Student: The target is large ribosomal subunit protein mL49 from Gigasporaceae.

Target sequence: MQKGSRLTTLASPVIKYVQYPYYINRTSNKSLPVYIDLKNGRTRILTILRRIEGDIQALRDDIKKDLFPKDHSTHSKVTINHTNNNVVIKGDYCFVLKKWLMDKGF

Starting nanobody sequence: QVQLQESGGGLVQPGGSLRLSCAASGSISDNYIVGWYRQVPGKERELVATIYGSGILDFADSARGRFTISRGNAKNTVYLQMNNLKPEDTAVYYCWSKDISGYGEETWGQGTQVTVSS

Structure prediction before any mutation:
Amino acid sequence: MQKGSRLTTLASPVIKYVQYPYYINRTSNKSLPVYIDLKNGRTRILTILRRIEGDIQALRDDIKKDLFPKDHSTHSKVTINHTNNNVVIKGDYCFVLKKWLMDKGF
Amino acid sequence: QVQLQESGGGLVQPGGSLRLSCAASGSISDNYIVGWYRQVPGKERELVATIYGSGILDFADSARGRFTISRGNAKNTVYLQMNNLKPEDTAVYYCWSKDISGYGEETWGQGTQVTVSS
């Protein structure tokens, strides 16, 4: 018998969120895992989305499509940190992102 | 659907100022993104400035430092204050909005002409 990767896919919480190929795990306090990170002596603000399972690229792409105007200058605003599997947004979008996630049912 | 109507365009000398208004037919809630695009004939529309319901502002490089964007007290109007205008700012300016609550779509105004010329 072979197949480790398919068991991991079947263990995904996709069943819980059939409409989306990704899932965000709330913290133990039932809060959305969205945080502000201050860089460069507090002159650079990042919004960090953590605890992501599933297709993180689809999540990044949906965030870009839904939360930002179409424009070349915004295409690099939403990135993925593949080391920790977080989505990173340049700027303070914590409130906007939390509302968007709640509207999607997370 | 919200309908958008721009006003305040016109002819202005280089270095002058104009204030564009975008009036919505209904209330603009915190779930809306509102912005201004501009278009020179034969070119694609380009984003100028954006305001989010949260108060976040974002500007194109060409507008940064010269333009400001704000919401009016009535909550159904957005303003673009344009200062130190240059001939390259000549374009049709469009108000644009997007409802981020799932079922809302993008809405465009009809546009207002801004001409910067001596």
């Amino acid at each position: 018998m072979q197949k480790g990767s398919r068991l991991t896919t079947l263990a995904s919480p996709v069943i819980k969120y059939v409409q989306y190929p990704y899932y965000i795990n709330r913290t133990s306090n039932k809060s959305l895992p969205v945080y502000i990170d201050l860089k460069n002596g507090r002159t650079r603000i990042l919004t960090i989305l953590r605890r992501i399972e599933g297709d993180i690229q689809a999540l990044r792409d949906d965030i870009k499509k839904d939360l930002f105007p179409k424009d070349h200058s915004t295409h690099s605003k939403v990135t993925i940190n593949h080391t920790n599997n977080n989505v990173v947004i340049k700027g303070d979008y914590c409130f906007v992102l939390k509302k968007w996630l709640m509207d999607k049912g997370f | 659907q919200v309908q958008l109507q721009e006003s305040g365009g016109g002819l202005v000398q280089p270095g002058g100022s104009l204030r564009l208004s975008c009036a919505a037919s209904g209330s603009i809630s915190d779930n809306y993104i509102v912005g201004w695009y501009r278009q020179v004939p034969g070119k694609e529309r380009e984003l100028v400035a954006t305001i989010y319901g949260s108060g976040i502002l974002d500007f194109a490089d060409s507008a940064r430092g010269r333009f400001t964007i704000s919401r009016g007290n009535a909550k159904n109007t957005v303003y673009l204050q344009m200062n130190n205008l240059k001939p390259e700012d000549t374009a049709v300016y469009y108000c644009w909005s997007k409802d981020i609550s799932g079922y809302g779509e993008e809405t465009w105004g009809q546009g207002t002409q801004v001409t910067v010329s001596s």

Tutor: All the structures and outcomes we discuss are computed predictions, unverified by measurement.

Student: Does the Y52I variant gain or lose affinity relative to the starting design, our first reference?

Tutor: It is predicted to lose a great deal. The binder's Tyr52, in CDR2, hydrogen-bonds to the backbone of target Leu67 and rests against target Tyr93. Isoleucine's side chain cannot make that bond, which may be why the variant has no reliable placement.

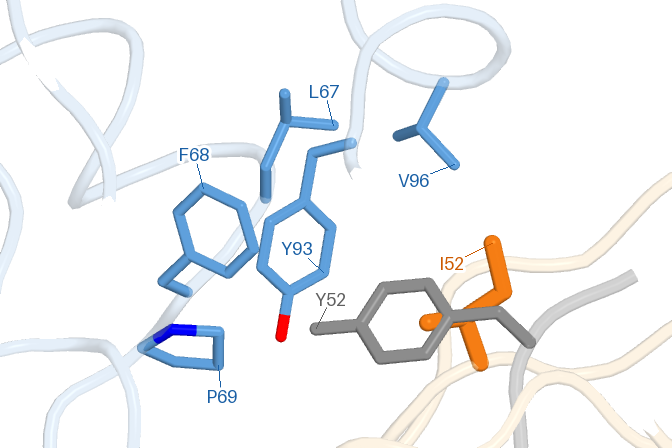
Y52I with the old side chain in gray, the new one in orange, and target Leu67, Phe68, Pro69, Tyr93 and Val96 in blue. The close-ups each come from a single predicted structure, whose polar contacts are dashed; a bond that most other predictions lack is treated as absent in the text.

Student: Would Y52R with I100M bind better or worse than the reference?

Tutor: Far worse, by prediction, with no clear binding mode. Both Tyr52 and the binder's CDR3 residue Ile100 touch target Leu67 in the reference. A charged arginine may suit that greasy patch poorly, but methionine could contribute too.

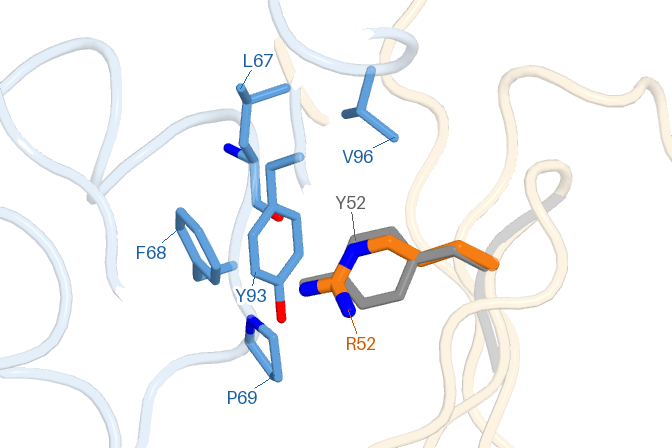
Y52R laid onto the reference pose, near target Leu67, Phe68 and Tyr93.

Student: After S54N and L57A, does the binder attach better?

Tutor: Yes, it is expected to attach far better, and this becomes the reference. In CDR2, Ser54 only grazes target Phe95 and Val96, whereas the larger Asn54 settles against Phe95. Binder position 57 has no lasting contact before or after.

Elsewhere, binder Asp30 reaches Phe95, while binder Leu47 moves from target Pro69 to target His72, which also hydrogen-bonds with binder Thr50. Binder Tyr37 loses its bond to the backbone of target Lys70, and binder Asp58 its salt bridge to target Lys77. The new contacts seem to outweigh the old, though neither substitution can be credited alone.

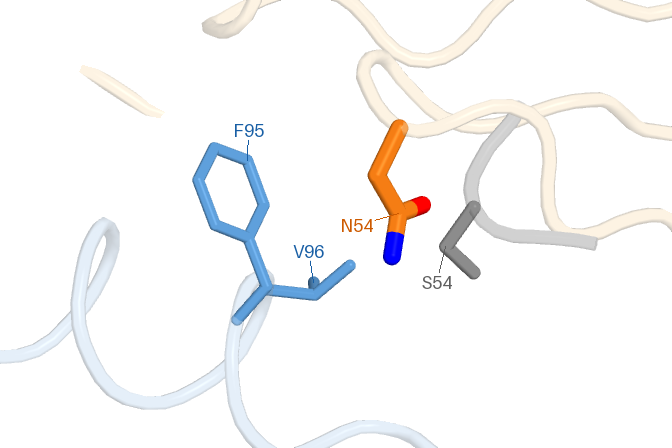
S54N beside target Phe95 and Val96.

Student: Would N31Q with N54M outcompete the reference?

Tutor: No, it is predicted to lose badly, and its placement is uncertain. The binder's Asn31, in CDR1, hydrogen-bonds to target Lys99, and its Asn54 lies against target Phe95. Longer side chains may fit poorly along this helix.

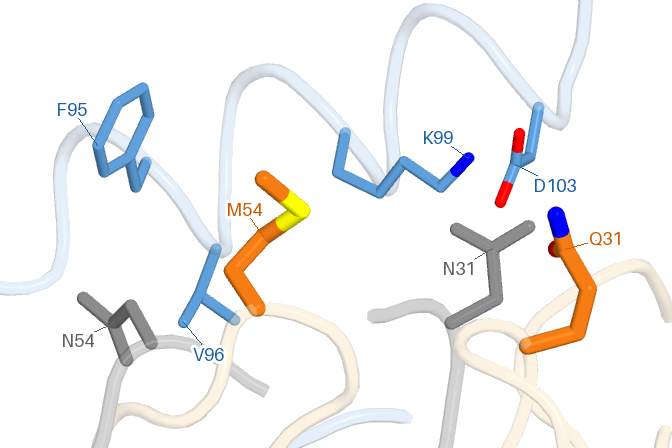
N31Q and N54M near target Phe95, Val96, Lys99 and Asp103.

Student: Does S29D gain or lose affinity?

Tutor: It loses predicted affinity. Neither residue at this CDR1 position keeps a target contact. Binder Thr50 and Tyr52 lose their hydrogen bonds to target His72, while contacts with target Pro69 and Lys70 return. The contacts don't explain how the added charge causes this.

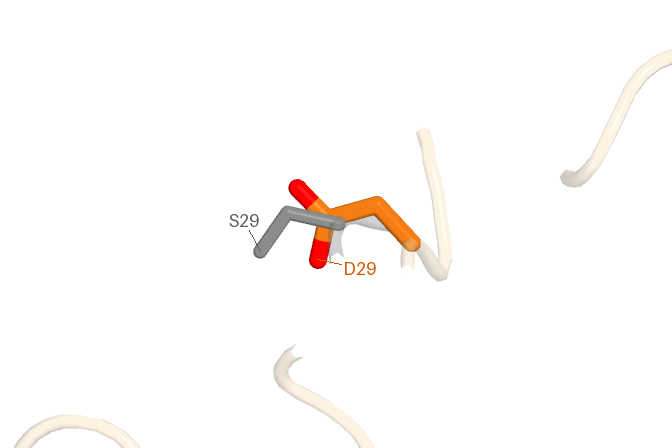
S29D, with no target residue close enough to draw.

Student: Would D30L with D58Y bind better or worse?

Tutor: Far worse in the model, which cannot place it with confidence. The binder's Asp30, in CDR1, touches target Phe95, and its Asp58, in CDR2, hydrogen-bonds to target His72 and Ser73. Both carboxylates give way to bulkier, greasier groups, plausibly disrupting that polar network.

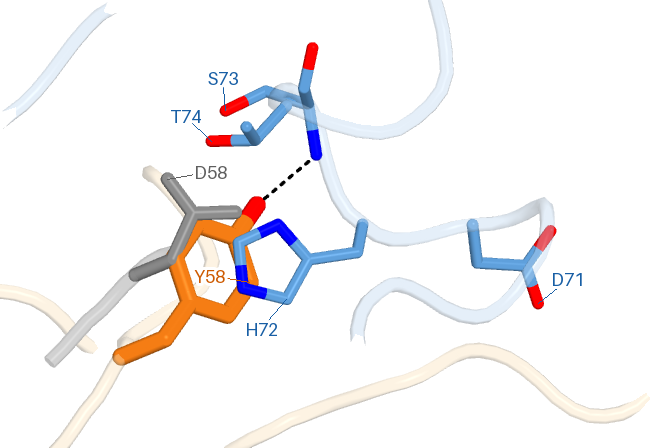
D58Y beside target Asp71, His72, Ser73 and Thr74.

Student: Does the binder attach better after D99S?

Tutor: Yes, it is predicted to attach better, so D99S joins S54N and L57A in the reference. Neither aspartate nor serine at this CDR3 position steadily touches the target. Binder Asp30 gains contact with target Lys99, and binder Lys98 loses its bond to the backbone of target Lys65. The benefit may come through loop shape or charge, but the contacts don't settle it.

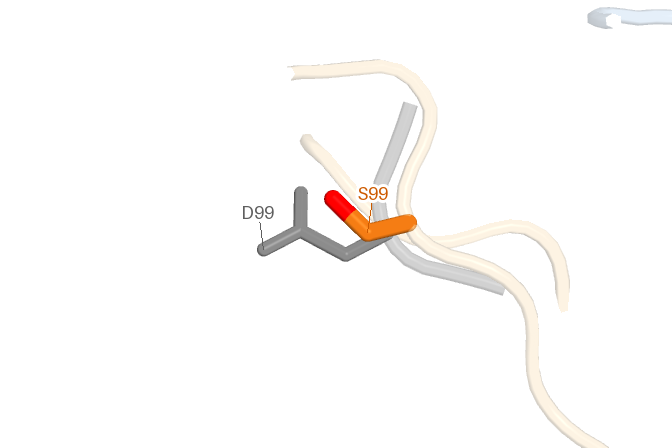
D99S, with no target residue near enough to show.

Student: Would Y52H with D58S outcompete this reference?

Tutor: No, it is expected to lose by a wide margin. Binder His52 keeps tyrosine's bond to the backbone of target Leu67 and its packing against target Phe68, Tyr93 and Val96. Binder Ser58 still bonds to target Ser73. However, neither shorter side chain hydrogen-bonds to target His72, which may be the cost. The binder also shifts, losing its packing against target Phe95.

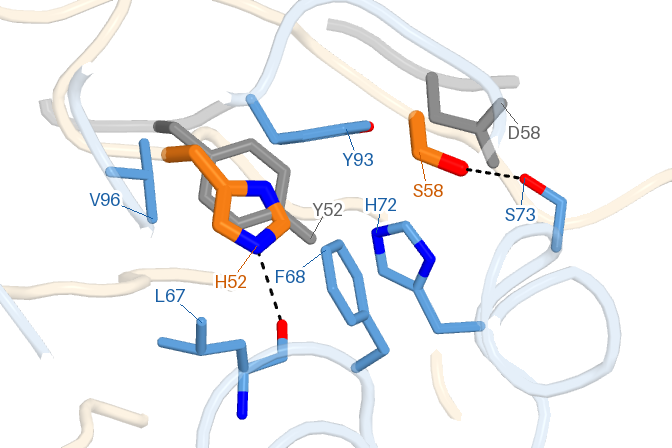
Y52H and D58S among target Leu67, Phe68, His72, Ser73 and Tyr93.

Student: Does N54M with W96L gain or lose affinity?

Tutor: Predicted affinity falls sharply, and no dependable complex emerges. The binder's Trp96, in CDR3, lies against target Pro69, and leucine offers that ring less surface. Replacing binder Asn54 beside target Phe95 may also hurt.

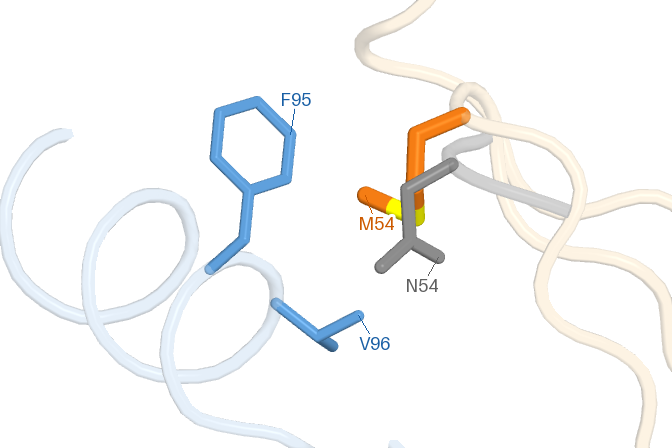
N54M near target Phe95 and Val96.

Student: Would N54G with I56G bind better or worse?

Tutor: Worse, as modelled. Binder Gly54 only brushes target Phe95, and Gly56 loses isoleucine's contact with target Tyr93. Binder Leu47 and Thr50 also slip from target His72 to Pro69. Two glycines remove packing surface and probably loosen CDR2.

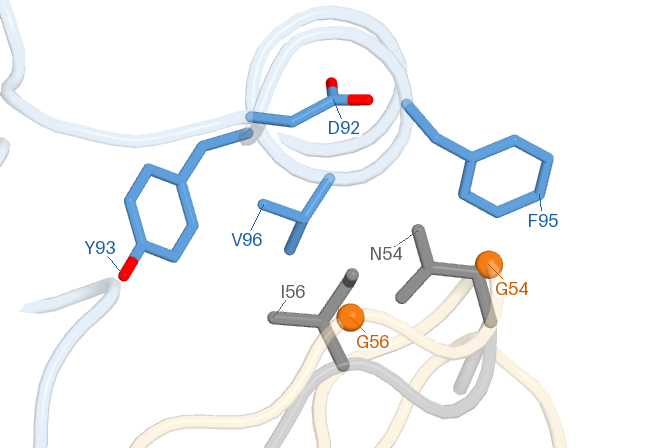
N54G and I56G near target Asp92, Tyr93, Phe95 and Val96.

Student: After N54M and K98T, does the binder attach better?

Tutor: No, it is predicted to attach far less well, with no settled position. Binder Lys98 lies against target Asp66, where a long, positive side chain may fit better than threonine. Every variant carrying N54M, beside target Phe95, fares badly, but that substitution never appears alone.

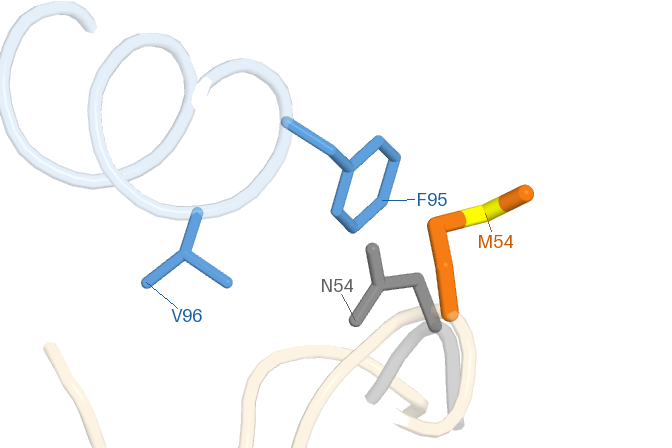
N54M laid onto the reference pose, beside target Phe95 and Val96.

Student: Would I100Y with S101P outcompete the reference?

Tutor: No, it is expected to lose. In CDR3, Tyr100 keeps isoleucine's contact with target Leu67 but trades target Lys99 for target Trp100. Binder Pro101 touches target Asp103, as serine does. Binder Asp30 leaves target Phe95 and Lys99, and binder Lys98 swaps target Asp66 for the Lys65 backbone. A bulkier, stiffer loop may disturb its neighbours.

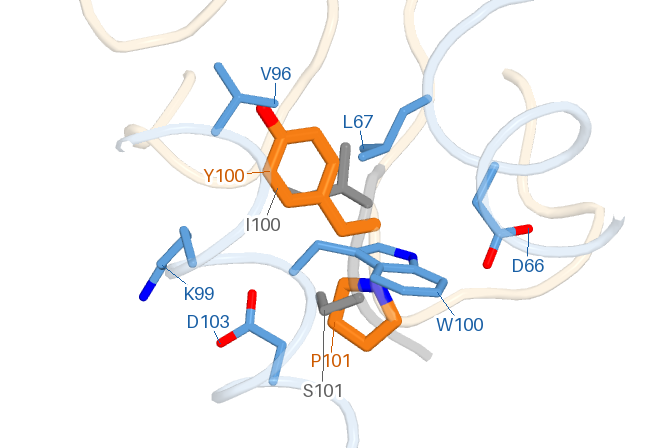
I100Y and S101P near target Leu67, Lys99, Trp100 and Asp103.

Student: Does W96D gain or lose affinity?

Tutor: The computed loss is large, and the variant's placement is unreliable. A small, charged aspartate probably cannot replace the broad ring that binder Trp96 lays against target Pro69.

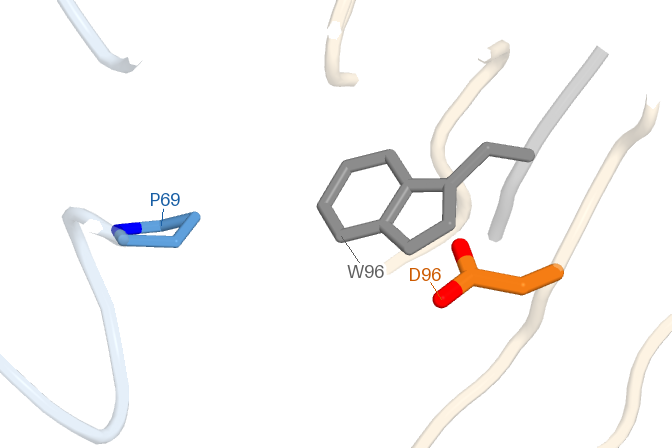
W96D beside target Pro69.

Student: Would D58Y alone bind better or worse?

Tutor: Far worse, by prediction. Binder Tyr58 still touches target His72 and Ser73 and bonds to the Ser73 backbone, but aspartate's hydrogen bonds to both side chains disappear. Binder Thr50 also loses His72, and binder Ile56 loses target Tyr93. This loop seems to need a compact hydrogen-bond acceptor.

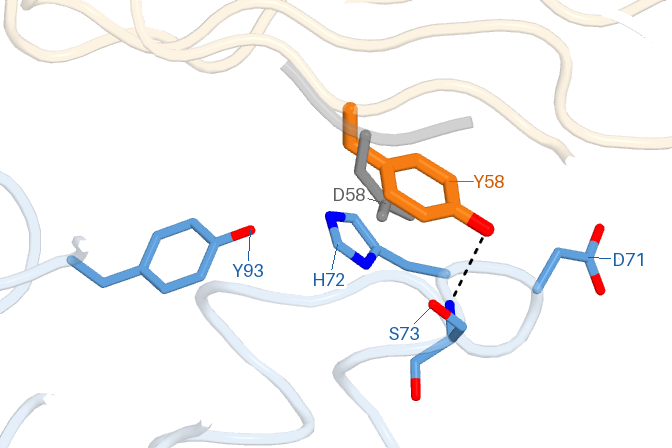
D58Y near target Asp71, His72, Ser73 and Tyr93.

Student: Does the binder attach better after I56M and D58H?

Tutor: No, its modelled attachment is far weaker. Binder Met56 touches target Asp92 in place of Tyr93. Binder His58 keeps the bonds to target Ser73 but loses the one to target His72, as does binder Thr50. That again points to His72, though the two substitutions cannot be separated.

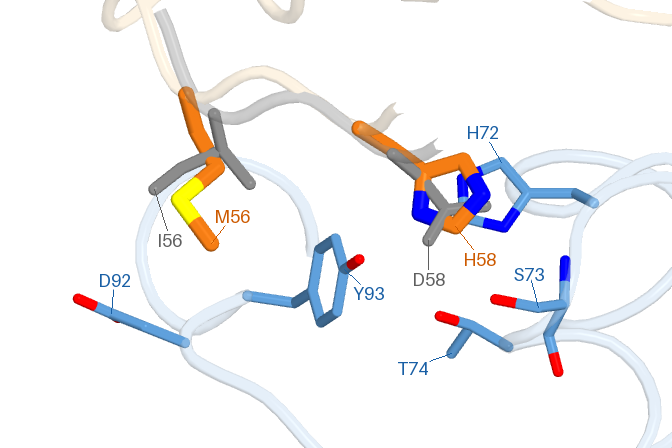
I56M and D58H near target His72, Ser73, Asp92 and Tyr93.

Student: Would Y52I with I100L outcompete the reference?

Tutor: No, it is predicted to fall far behind, without a convincing binding mode. Isoleucine lacks the hydroxyl with which binder Tyr52 can bond to target Leu67 and His72. Y52I alone harms the starting design, so it may suffice here. The effect of binder Leu100, replacing a contact with target Leu67 and Lys99, is unclear.

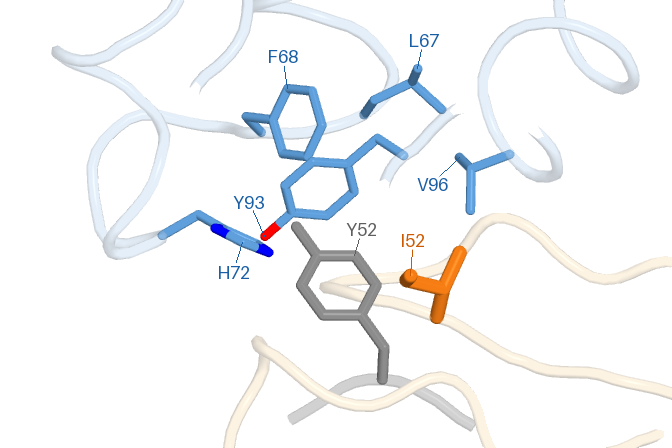
Y52I among target Leu67, Phe68, His72, Tyr93 and Val96.

Student: Does T50S gain or lose affinity?

Tutor: It loses a great deal of predicted affinity. Thr50, in CDR2, both hydrogen-bonds to and presses against target His72, whereas Ser50 merely skims target Pro69. Binder Leu47 also leaves His72, and binder Asp30 leaves target Phe95 and Lys99, although the salt bridge to target Lys77 returns. Serine keeps the hydroxyl, so threonine's methyl may supply packing and orient the bond.

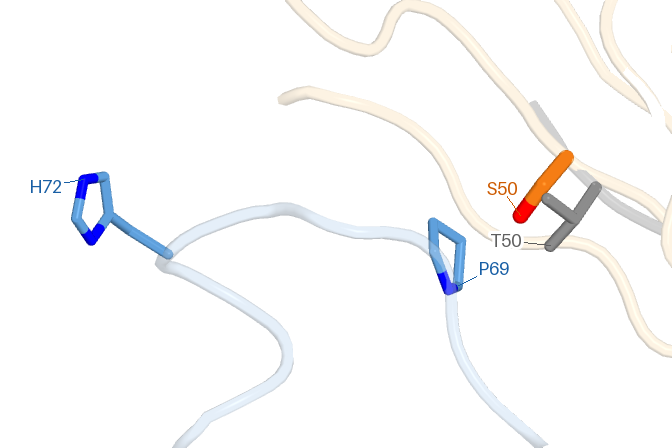
T50S beside target Pro69 and His72.

Student: Would Y52L with D58N bind better or worse?

Tutor: Far worse is the prediction, with no trustworthy placement. Leucine lacks the ring and hydroxyl of binder Tyr52, and asparagine keeps the size of binder Asp58 without its charge. Both original residues hydrogen-bond to target His72, so either change could matter.

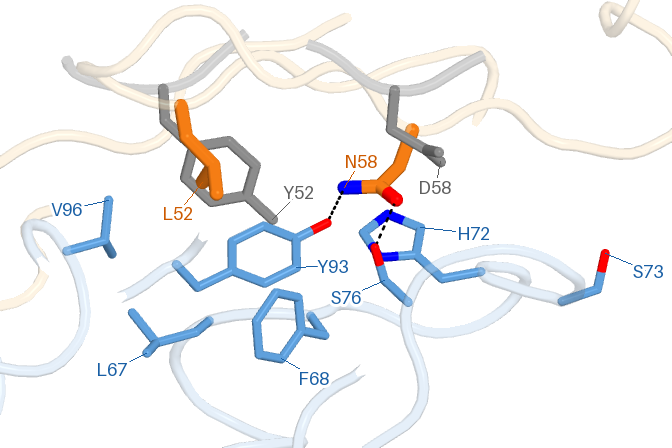
Y52L and D58N near target Leu67, Phe68, His72, Ser73 and Tyr93.

Student: Which variant ranks best overall?

Tutor: The one carrying S54N, L57A and D99S. It is predicted to bind far better than the start, with moderate confidence in its interface.

Its sequence: QVQLQESGGGLVQPGGSLRLSCAASGSISDNYIVGWYRQVPGKERELVATIYGNGIADFADSARGRFTISRGNAKNTVYLQMNNLKPEDTAVYYCWSKSISGYGEETWGQGTQVTVSS

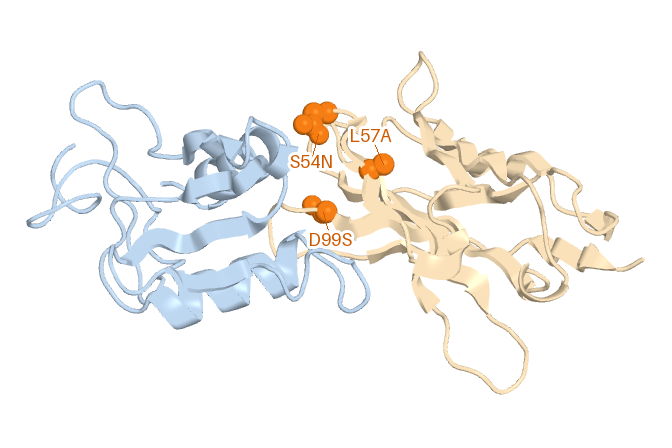
The final complex, with the target pale blue, the binder pale orange and the side chains that differ from the start as orange spheres.

Student: What does this target want from a binder?

Tutor: The predictions favor hydrogen bonds around target His72 from three binder residues: Thr50 with its methyl intact, a compact, acidic Asp58 that also holds target Ser73, and Tyr52. That tyrosine also bonds to the target's Leu67 backbone and sets its ring against Phe68, Tyr93 and Val96.

Around this core, they favor hydrophobic packing from binder Trp96 on target Pro69, binder Ile56 on target Tyr93, and binder Ile33 and Ile100 on target Leu67. The target helix bearing Phe95 and Lys99 suits the binder's modest polar residues Asp30, Asn31 and Asn54. Away from direct contact, they favor binder Ser99, and Ala57 at least alongside Asn54.

They argue against replacing the binder's His72 partners, even conservatively, or putting aspartate at binder position 96. On the weaker evidence of paired substitutions, they also discourage methionine at 54, glycines at 54 and 56, and a bulkier, stiffer loop at 100 and 101.